User: How can a small helical binder cover a surface that mixes exposed nonpolar side chains, open backbone and an acidic loop? The target is a bacterial DUF35 domain-containing protein.

Target sequence: MTEAGGKIAFVDYLILDDPPYLQAQECTSCGARYFDRRNACASCFEDQFRSVAIDQEGVVTSFSIVQMGPIPYVSAVVDCAGTSVKCTIMNVEPSPEYVTLGMQVKLMTYSMGEDSEGTEAIAFGFEPI

Starting minibinder: QEFFEFDEEFEKFFEEIIKFLEQKGGSESRKRIVRFMKESMGNKERMRKIIMAAMIIFMEEFQ

This is the structural model for those sequences.
């Protein structure tokens, strides 16, 4: 599920289908959603989950311009139809002039490069619509 | 502050991420990602992309 044709997702919850999507685990009892696999829901402590595909579009609900290293980037939380996703915002100048709260964005993927065996690592972010 | 150089502190941080993921063990996919990260040592452009993406993972893993 996280692999497709020599490509591997950098995070387990990025599903490299056509199109790619994020997969959450939803507690069947209370509806809380998580991107990691859990033995029990952190909200209601029940232990039954189902996989759900997260909407491809969302709105920025918070962001920071992060100066880690020489190239700044946008760290954000995107609300995808009720599910909050921690992510980067890509394909936009990483400044408050170009990134705003309520900004509409869509899921995108990008290559991190290939290793010596030809394995290509794929990460996700969101980009302006 | 050295915005344009990849310094020893960032290389140490990168190595600590690798060690953390190795200690946790996990899926075959995680093992392949660890190998990818190890092979990225010395490639400043790729290491920057990895660090950017890895910060998201650590917020998920530690929360």
């Amino acid at each position: 599920m996280t692999e497709a044709g020599g490509k591997i997702a950098f995070v387990d919850y990025l599903i490299l289908d056509d199109p790619p999507y994020l997969q959450a685990q939803e507690c069947t009892s209370c509806g809380a959603r998580y991107f990691d696999r859990r033995n029990a829901c952190a909200s209601c402590f029940e232990d039954q989950f189902r996989s759900v595909a997260i909407d491809q579009e969302g709105v920025v609900t918070s962001f920071s311009i992060v100066q880690m290293g020489p190239i700044p980037y946008v760290s954000a939380v995107v609300d995808c139809a009720g599910t909050s996703v921690k992510c980067t915002i890509m394909n936009v100048e990483p400044s408050p002039e170009y990134v705003t709260l309520g900004m509409q964005v869509k899921l995108m993927t990008y290559s991190m490069g290939e290793d010596s065996e030809g394995t290509e690592a794929i990460a996700f972010g969101f980009e302006p619509i | 502050q050295e915005f344009f150089e990849f310094d020893e502190e960032f290389e140490k941080f990168f190595e600590e991420i690798i060690k953390f993921l190795e200690q946790k063990g996990g899926s075959e996919s995680r093992k392949r990602i660890v190998r990818f990260m190890k092979e990225s040592m010395g490639n400043k452009e790729r290491m920057r992309k990895i660090i950017m993406a890895a910060m998201i993972i650590f917020m998920e893993e530690f929360q």

Expert: It has to bury the nonpolar groups while leaving polar ones a partner or access to water. Here helix 2 lies against target I8, F10 and the stretch from M112 to A121, while helix 3 reaches target F10, M68, Y73 and K86 to T88. All structures and binding effects described here are computed, and none is measured.

User: The first candidate changes F to E at position 36 and I to M at position 51. What happens?

Expert: Binder F36 rests on target M112, G113, E114 and A121, and I51 on target M68. The candidate is predicted to bind much more weakly. No reliable pose emerges. Putting a carboxylate beside an acidic loop is a plausible cause, though neither mutation is isolated.

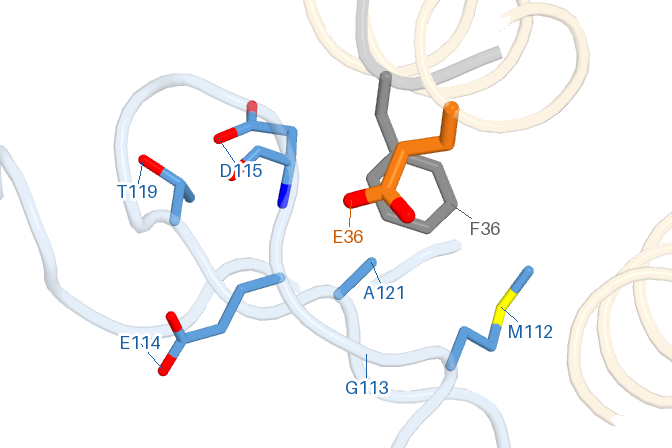
F to E at position 36 near target M112, E114 and A121, with the old side chain gray, the new one orange and target residues blue. Only one of the repeated predictions is pictured each time, with dashes for its possible hydrogen bonds; the description keeps to bonds found in a majority of the models.

User: What about F to R at position 10 with E to I at position 39?

Expert: Binder F10 touches target M68, while E39 hydrogen-bonds to target S116, close to the like-charged D115. The modelled interface deteriorates, and the binder's placement becomes uncertain. Isoleucine cannot make those side-chain hydrogen bonds, and arginine may suit a nonpolar spot poorly.

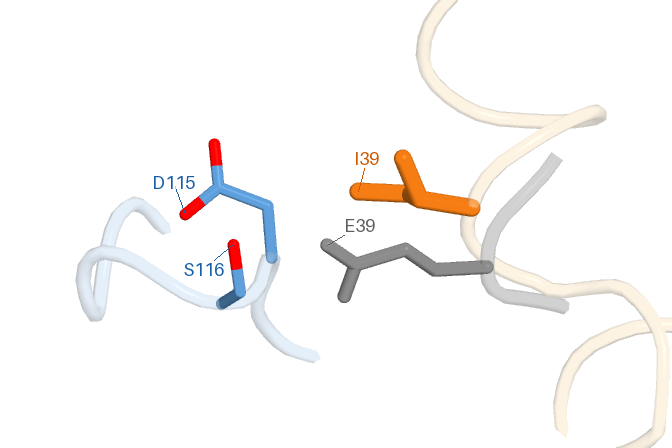
E to I at position 39, beside target D115 and S116.

User: And M to I at position 52 with M to V at position 55?

Expert: M52 spans target Y73, T88, M90 and Y110, and M55 meets target M68. Predicted binding is about the same, so the start remains the working design. I52 keeps only Y73 and V55 has no lasting contact, but new hydrogen bonds from binder R48 to the target backbone may compensate.

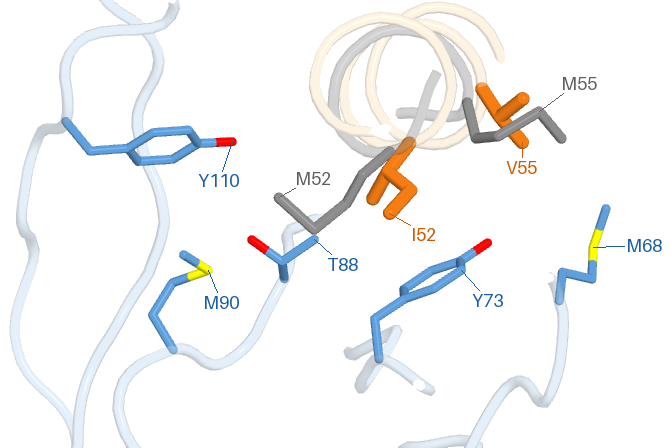
M to I at position 52 and M to V at position 55, with target M68, Y73 and T88.

User: Suppose R goes to S at position 35, and F to M at position 36?

Expert: R35 forms a salt bridge with target E117, and F36 covers the patch around target M112. This pair is predicted to bind more weakly. There is no dependable pose, and losing either the charge pair or the flat ring could be responsible.

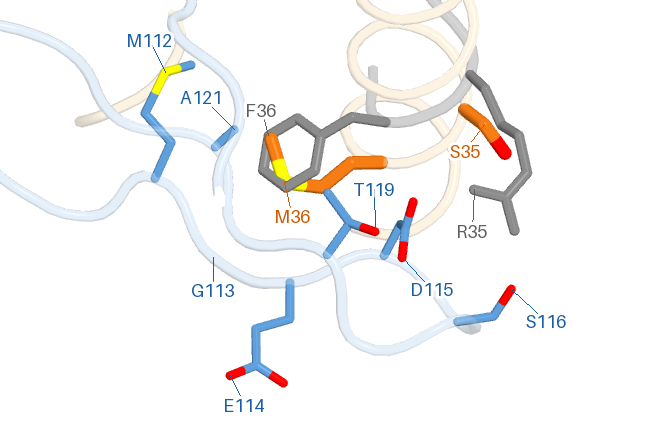
R to S at position 35 and F to M at position 36, near target M112 to S116.

User: What does R to N at position 46 do?

Expert: R46 touches target G113 and hydrogen-bonds to the backbone of E114. The modelled interface holds steady, and the mutation is not kept. N46 bonds to the backbone of target M112 instead, apparently a fair exchange.

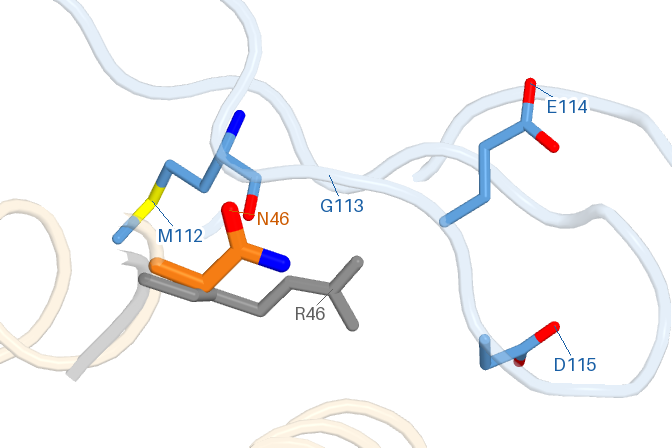
R to N at position 46, alongside target M112 to D115.

User: How about F to M at position 4 with M to Y at position 37?

Expert: F4 only grazes target P70, as M37 does target F10. The modelled interface deteriorates sharply, leaving no trustworthy pose. Such light contacts don't explain it, although tyrosine might crowd the site.

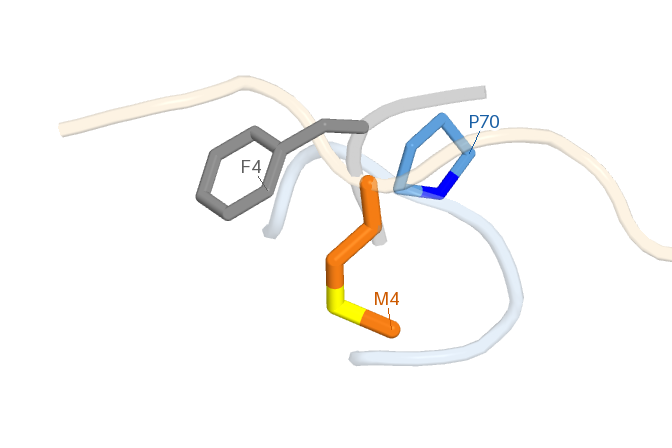
F to M at position 4, near target P70.

User: And F to V at position 4 with I to Y at position 33?

Expert: F4 skims target P70, while I33 sits against target I8 and F10. Binding is predicted to be far weaker. With no settled pose and two mutations, the cause is ambiguous.

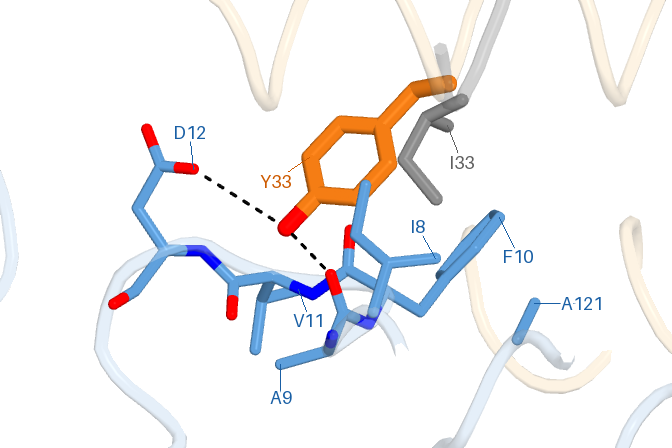
I to Y at position 33, with target I8 to D12 and A121.

User: What about I to Y at position 33 alone?

Expert: This replaces only the side chain against target I8 and F10. It too is predicted to bind much more weakly, without a reliable pose. Tyrosine is therefore enough to cause the loss, probably because its large, polar-tipped ring fits this nonpolar space badly.

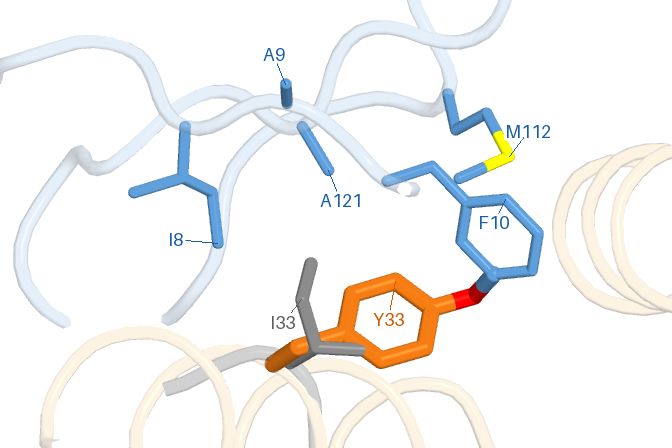
I to Y at position 33, with target I8, F10 and M112.

User: What follows from F to T at position 36 and E to N at position 39?

Expert: F36 lies across target M112 to E114, and E39 bonds to target S116. The modelled interface deteriorates, with no clear placement. Each candidate replacing F36 has lost ground, suggesting that the ring matters, though each carries a second mutation.

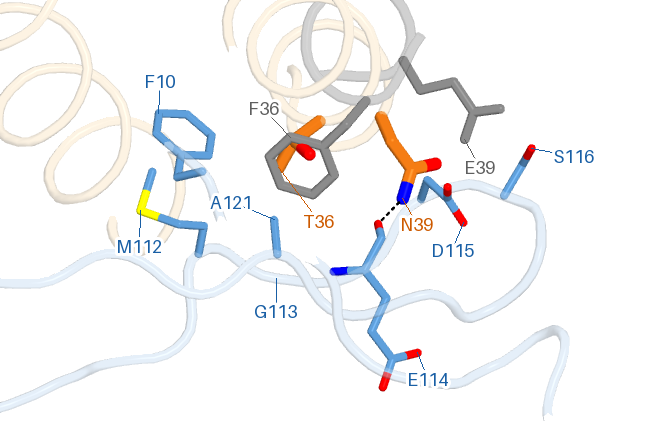
F to T at position 36 and E to N at position 39, near target M112 to S116.

User: And R to Y at position 48?

Expert: R48 leans on target P70. Predicted binding hardly changes, so the start is still the working design. Y48 touches target G69, P70 and Y73 and bonds to the backbone of I71, but this broader contact brings no evident benefit.

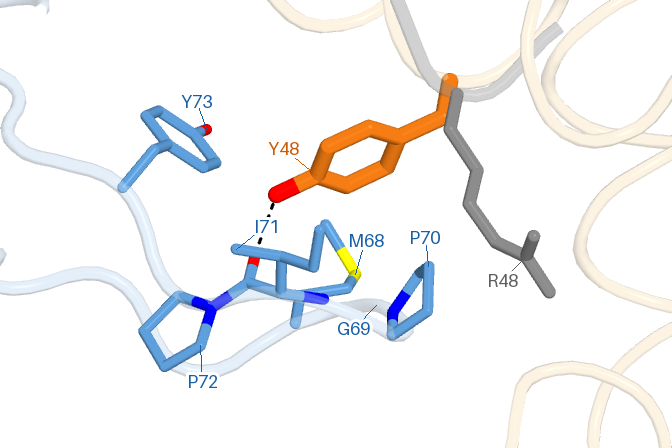
R to Y at position 48, beside target M68 to Y73.

User: What about F to M at position 10 with M to P at position 52?

Expert: Binder F10 touches target M68, and M52 reaches target Y73, T88, M90 and Y110. The candidate is predicted to bind much more tightly and becomes the working design. M10 has no lasting contact and P52 keeps only Y73, but binder F6, F13 and S27 now engage target G69, M68 and D12, respectively. Binder E39 also loses its close approach to the charge of target D115. Proline, which often bends helices, may help reseat the binder, but neither mutation can be credited alone.

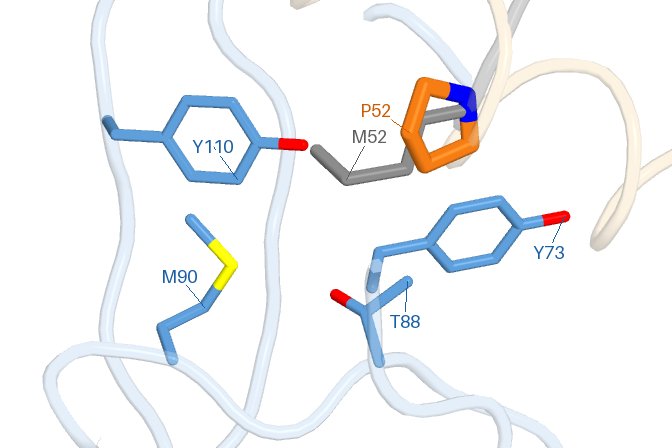
M to P at position 52, with target Y73, T88, M90 and Y110.

User: From there, what does I to V at position 56 do?

Expert: I56 lies along target K86, C87 and T88. The modelled interface improves, and V56 joins the working design. It contacts target C87 and F124, while the backbone of binder M59 bonds to target K86 and E60 reaches target Y13. One carbon fewer probably lets the helix settle closer.

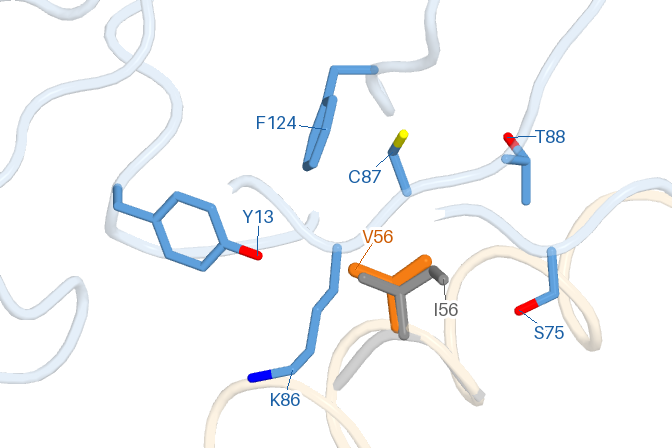
I to V at position 56, with target K86, C87, T88 and F124.

User: And S to H at position 29 with M to E at position 59?

Expert: S29 touches target I8 and bonds to D12, and M59 rests against target K86. Predicted binding stays level, and neither mutation is kept. H29 meets target I8, V11, D12 and the backbone of A9, and E59 forms a salt bridge with K86. Losses elsewhere, including binder S27's bond to D12, may offset these gains.

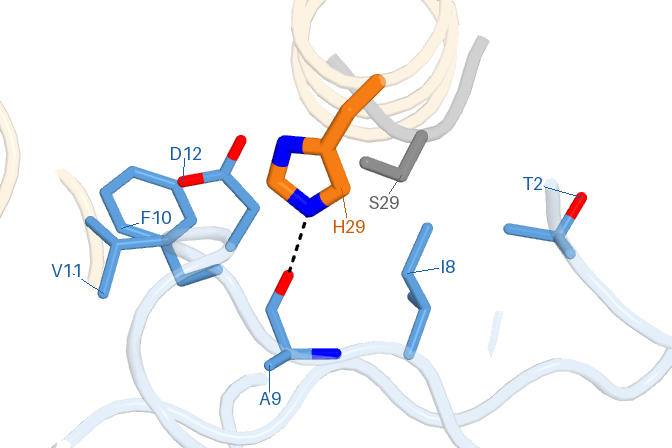
S to H at position 29, beside target I8 to D12.

User: What if M to E at position 59 comes with V to I at position 56?

Expert: M59 contacts target K86, and V56 target C87 and F124. Much weaker binding is predicted. E59 pairs with K86 and bonds to target S75, while I56 meets S75 and K86 to T88, and binder E60 leaves target Y13 and F35. Since E59 is tolerated alongside H29, isoleucine's bulk is the likelier cause.

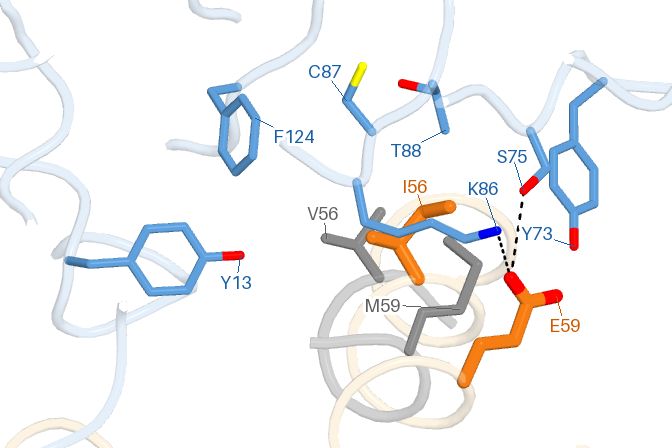
V to I at position 56 and M to E at position 59, near target S75, K86 and F124.

User: How does R to K at position 48 fare?

Expert: In the working design, R48 only brushes target P70. The modelled interface is about as good, and arginine stays. K48 touches target I71, and this position seems permissive, having also accepted tyrosine.

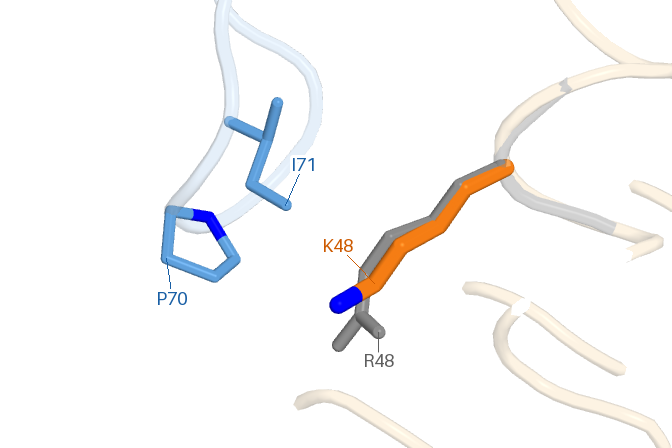
R to K at position 48, with target P70 and I71.

User: And E to L at position 60?

Expert: E60 lies against target Y13 and F35. The modelled interface deteriorates greatly. L60 finds no stable partner, and binder V56 loses target F124. Glutamate may help position this end of the helix, so aromatic neighbours need not call for a nonpolar residue.

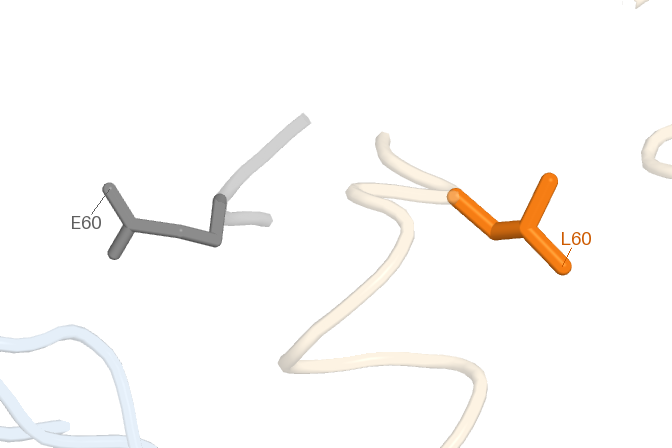
E to L at position 60, with the old binder laid onto the new pose.

User: What about E to L at position 28?

Expert: E28 has no persistent contact with the target. The candidate is predicted to bind far more weakly. L28 has none either, and although binder S27 loses target D12 and R46 loses target G113, the contacts don't explain so large an effect.

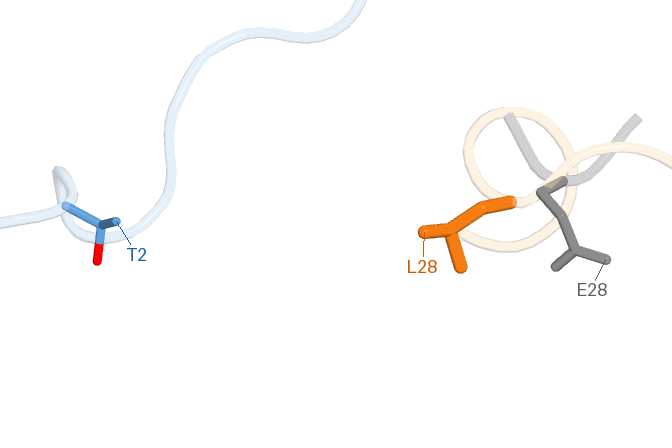
E to L at position 28, with target T2.

User: What does S to H at position 29 do alone?

Expert: S29 contacts target I8 and D12. Predicted binding is essentially unchanged, so serine stays. H29 again adds target V11 and the A9 backbone while binder S27 loses its bond to D12, which looks like an even trade.

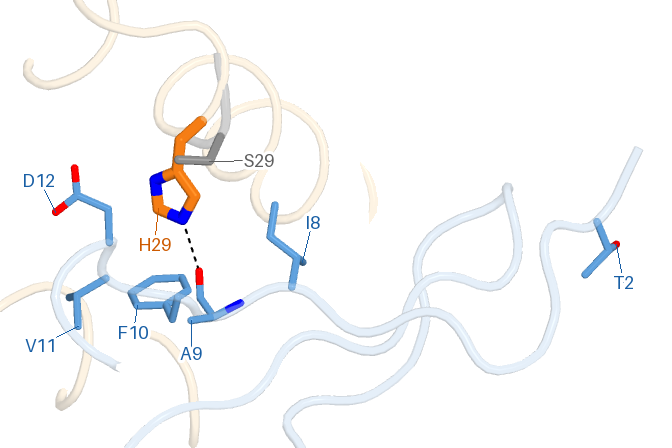
S to H at position 29, near target I8, A9, V11 and D12.

User: And E to K at position 15 with R to T at position 46?

Expert: E15 has no regular target partner, while R46 touches target G113 and bonds to the backbones of M112 and E114. The modelled interface deteriorates. K15 remains unengaged, and T46 scarcely reaches M112. The lost hydrogen bonds are a likely cause, since the tolerated asparagine still bonds to the backbone, but the charge reversal could contribute.

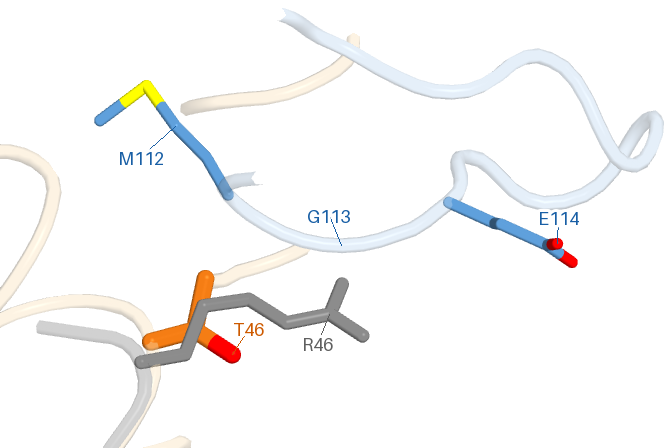
R to T at position 46, with target M112, G113 and E114.

User: Which design comes out best, and what does this target want?

Expert: The best carries F to M at position 10, M to P at position 52 and I to V at position 56, and is predicted to bind much more tightly than the start, with a confidently modelled interface.

Its sequence: QEFFEFDEEMEKFFEEIIKFLEQKGGSESRKRIVRFMKESMGNKERMRKIIPAAMVIFMEEFQ

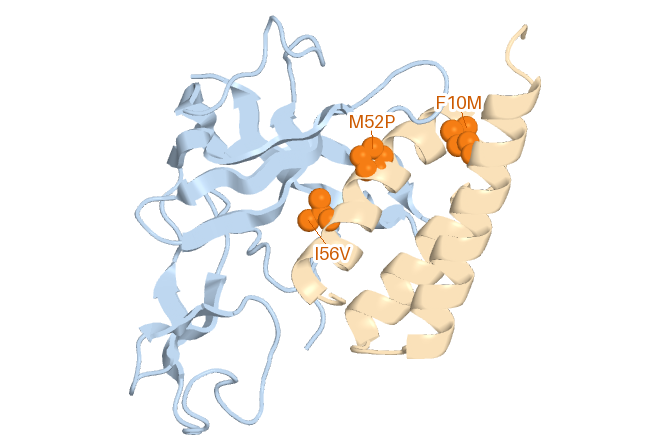
The whole final complex, with the target pale blue, the binder pale orange and side chains that differ from the start as orange spheres.

The predictions favor a close-fitting nonpolar cluster around target F10, made by binder I33, M37, I50, A53, A54 and I57, with F13 and I51 covering target M68. They favor proline at 52 together with methionine at 10, and a small valine at 56 against target C87 and F124.

Around the acidic loop, the favored design keeps an aromatic ring at 36, arginine at 32 to pair with target D115 and E117, and hydrogen-bonding side chains at 39 and 46. Binder S27 and S29 bond to target D12, and positions 29, 48 and 59 allow some variation.

The predictions argue against tyrosine at 33, extra bulk at 56, leucine in place of glutamate at 28 or 60 and, less certainly, replacing F36. They favor a good fit of the whole binder over extra contacts at any one side chain.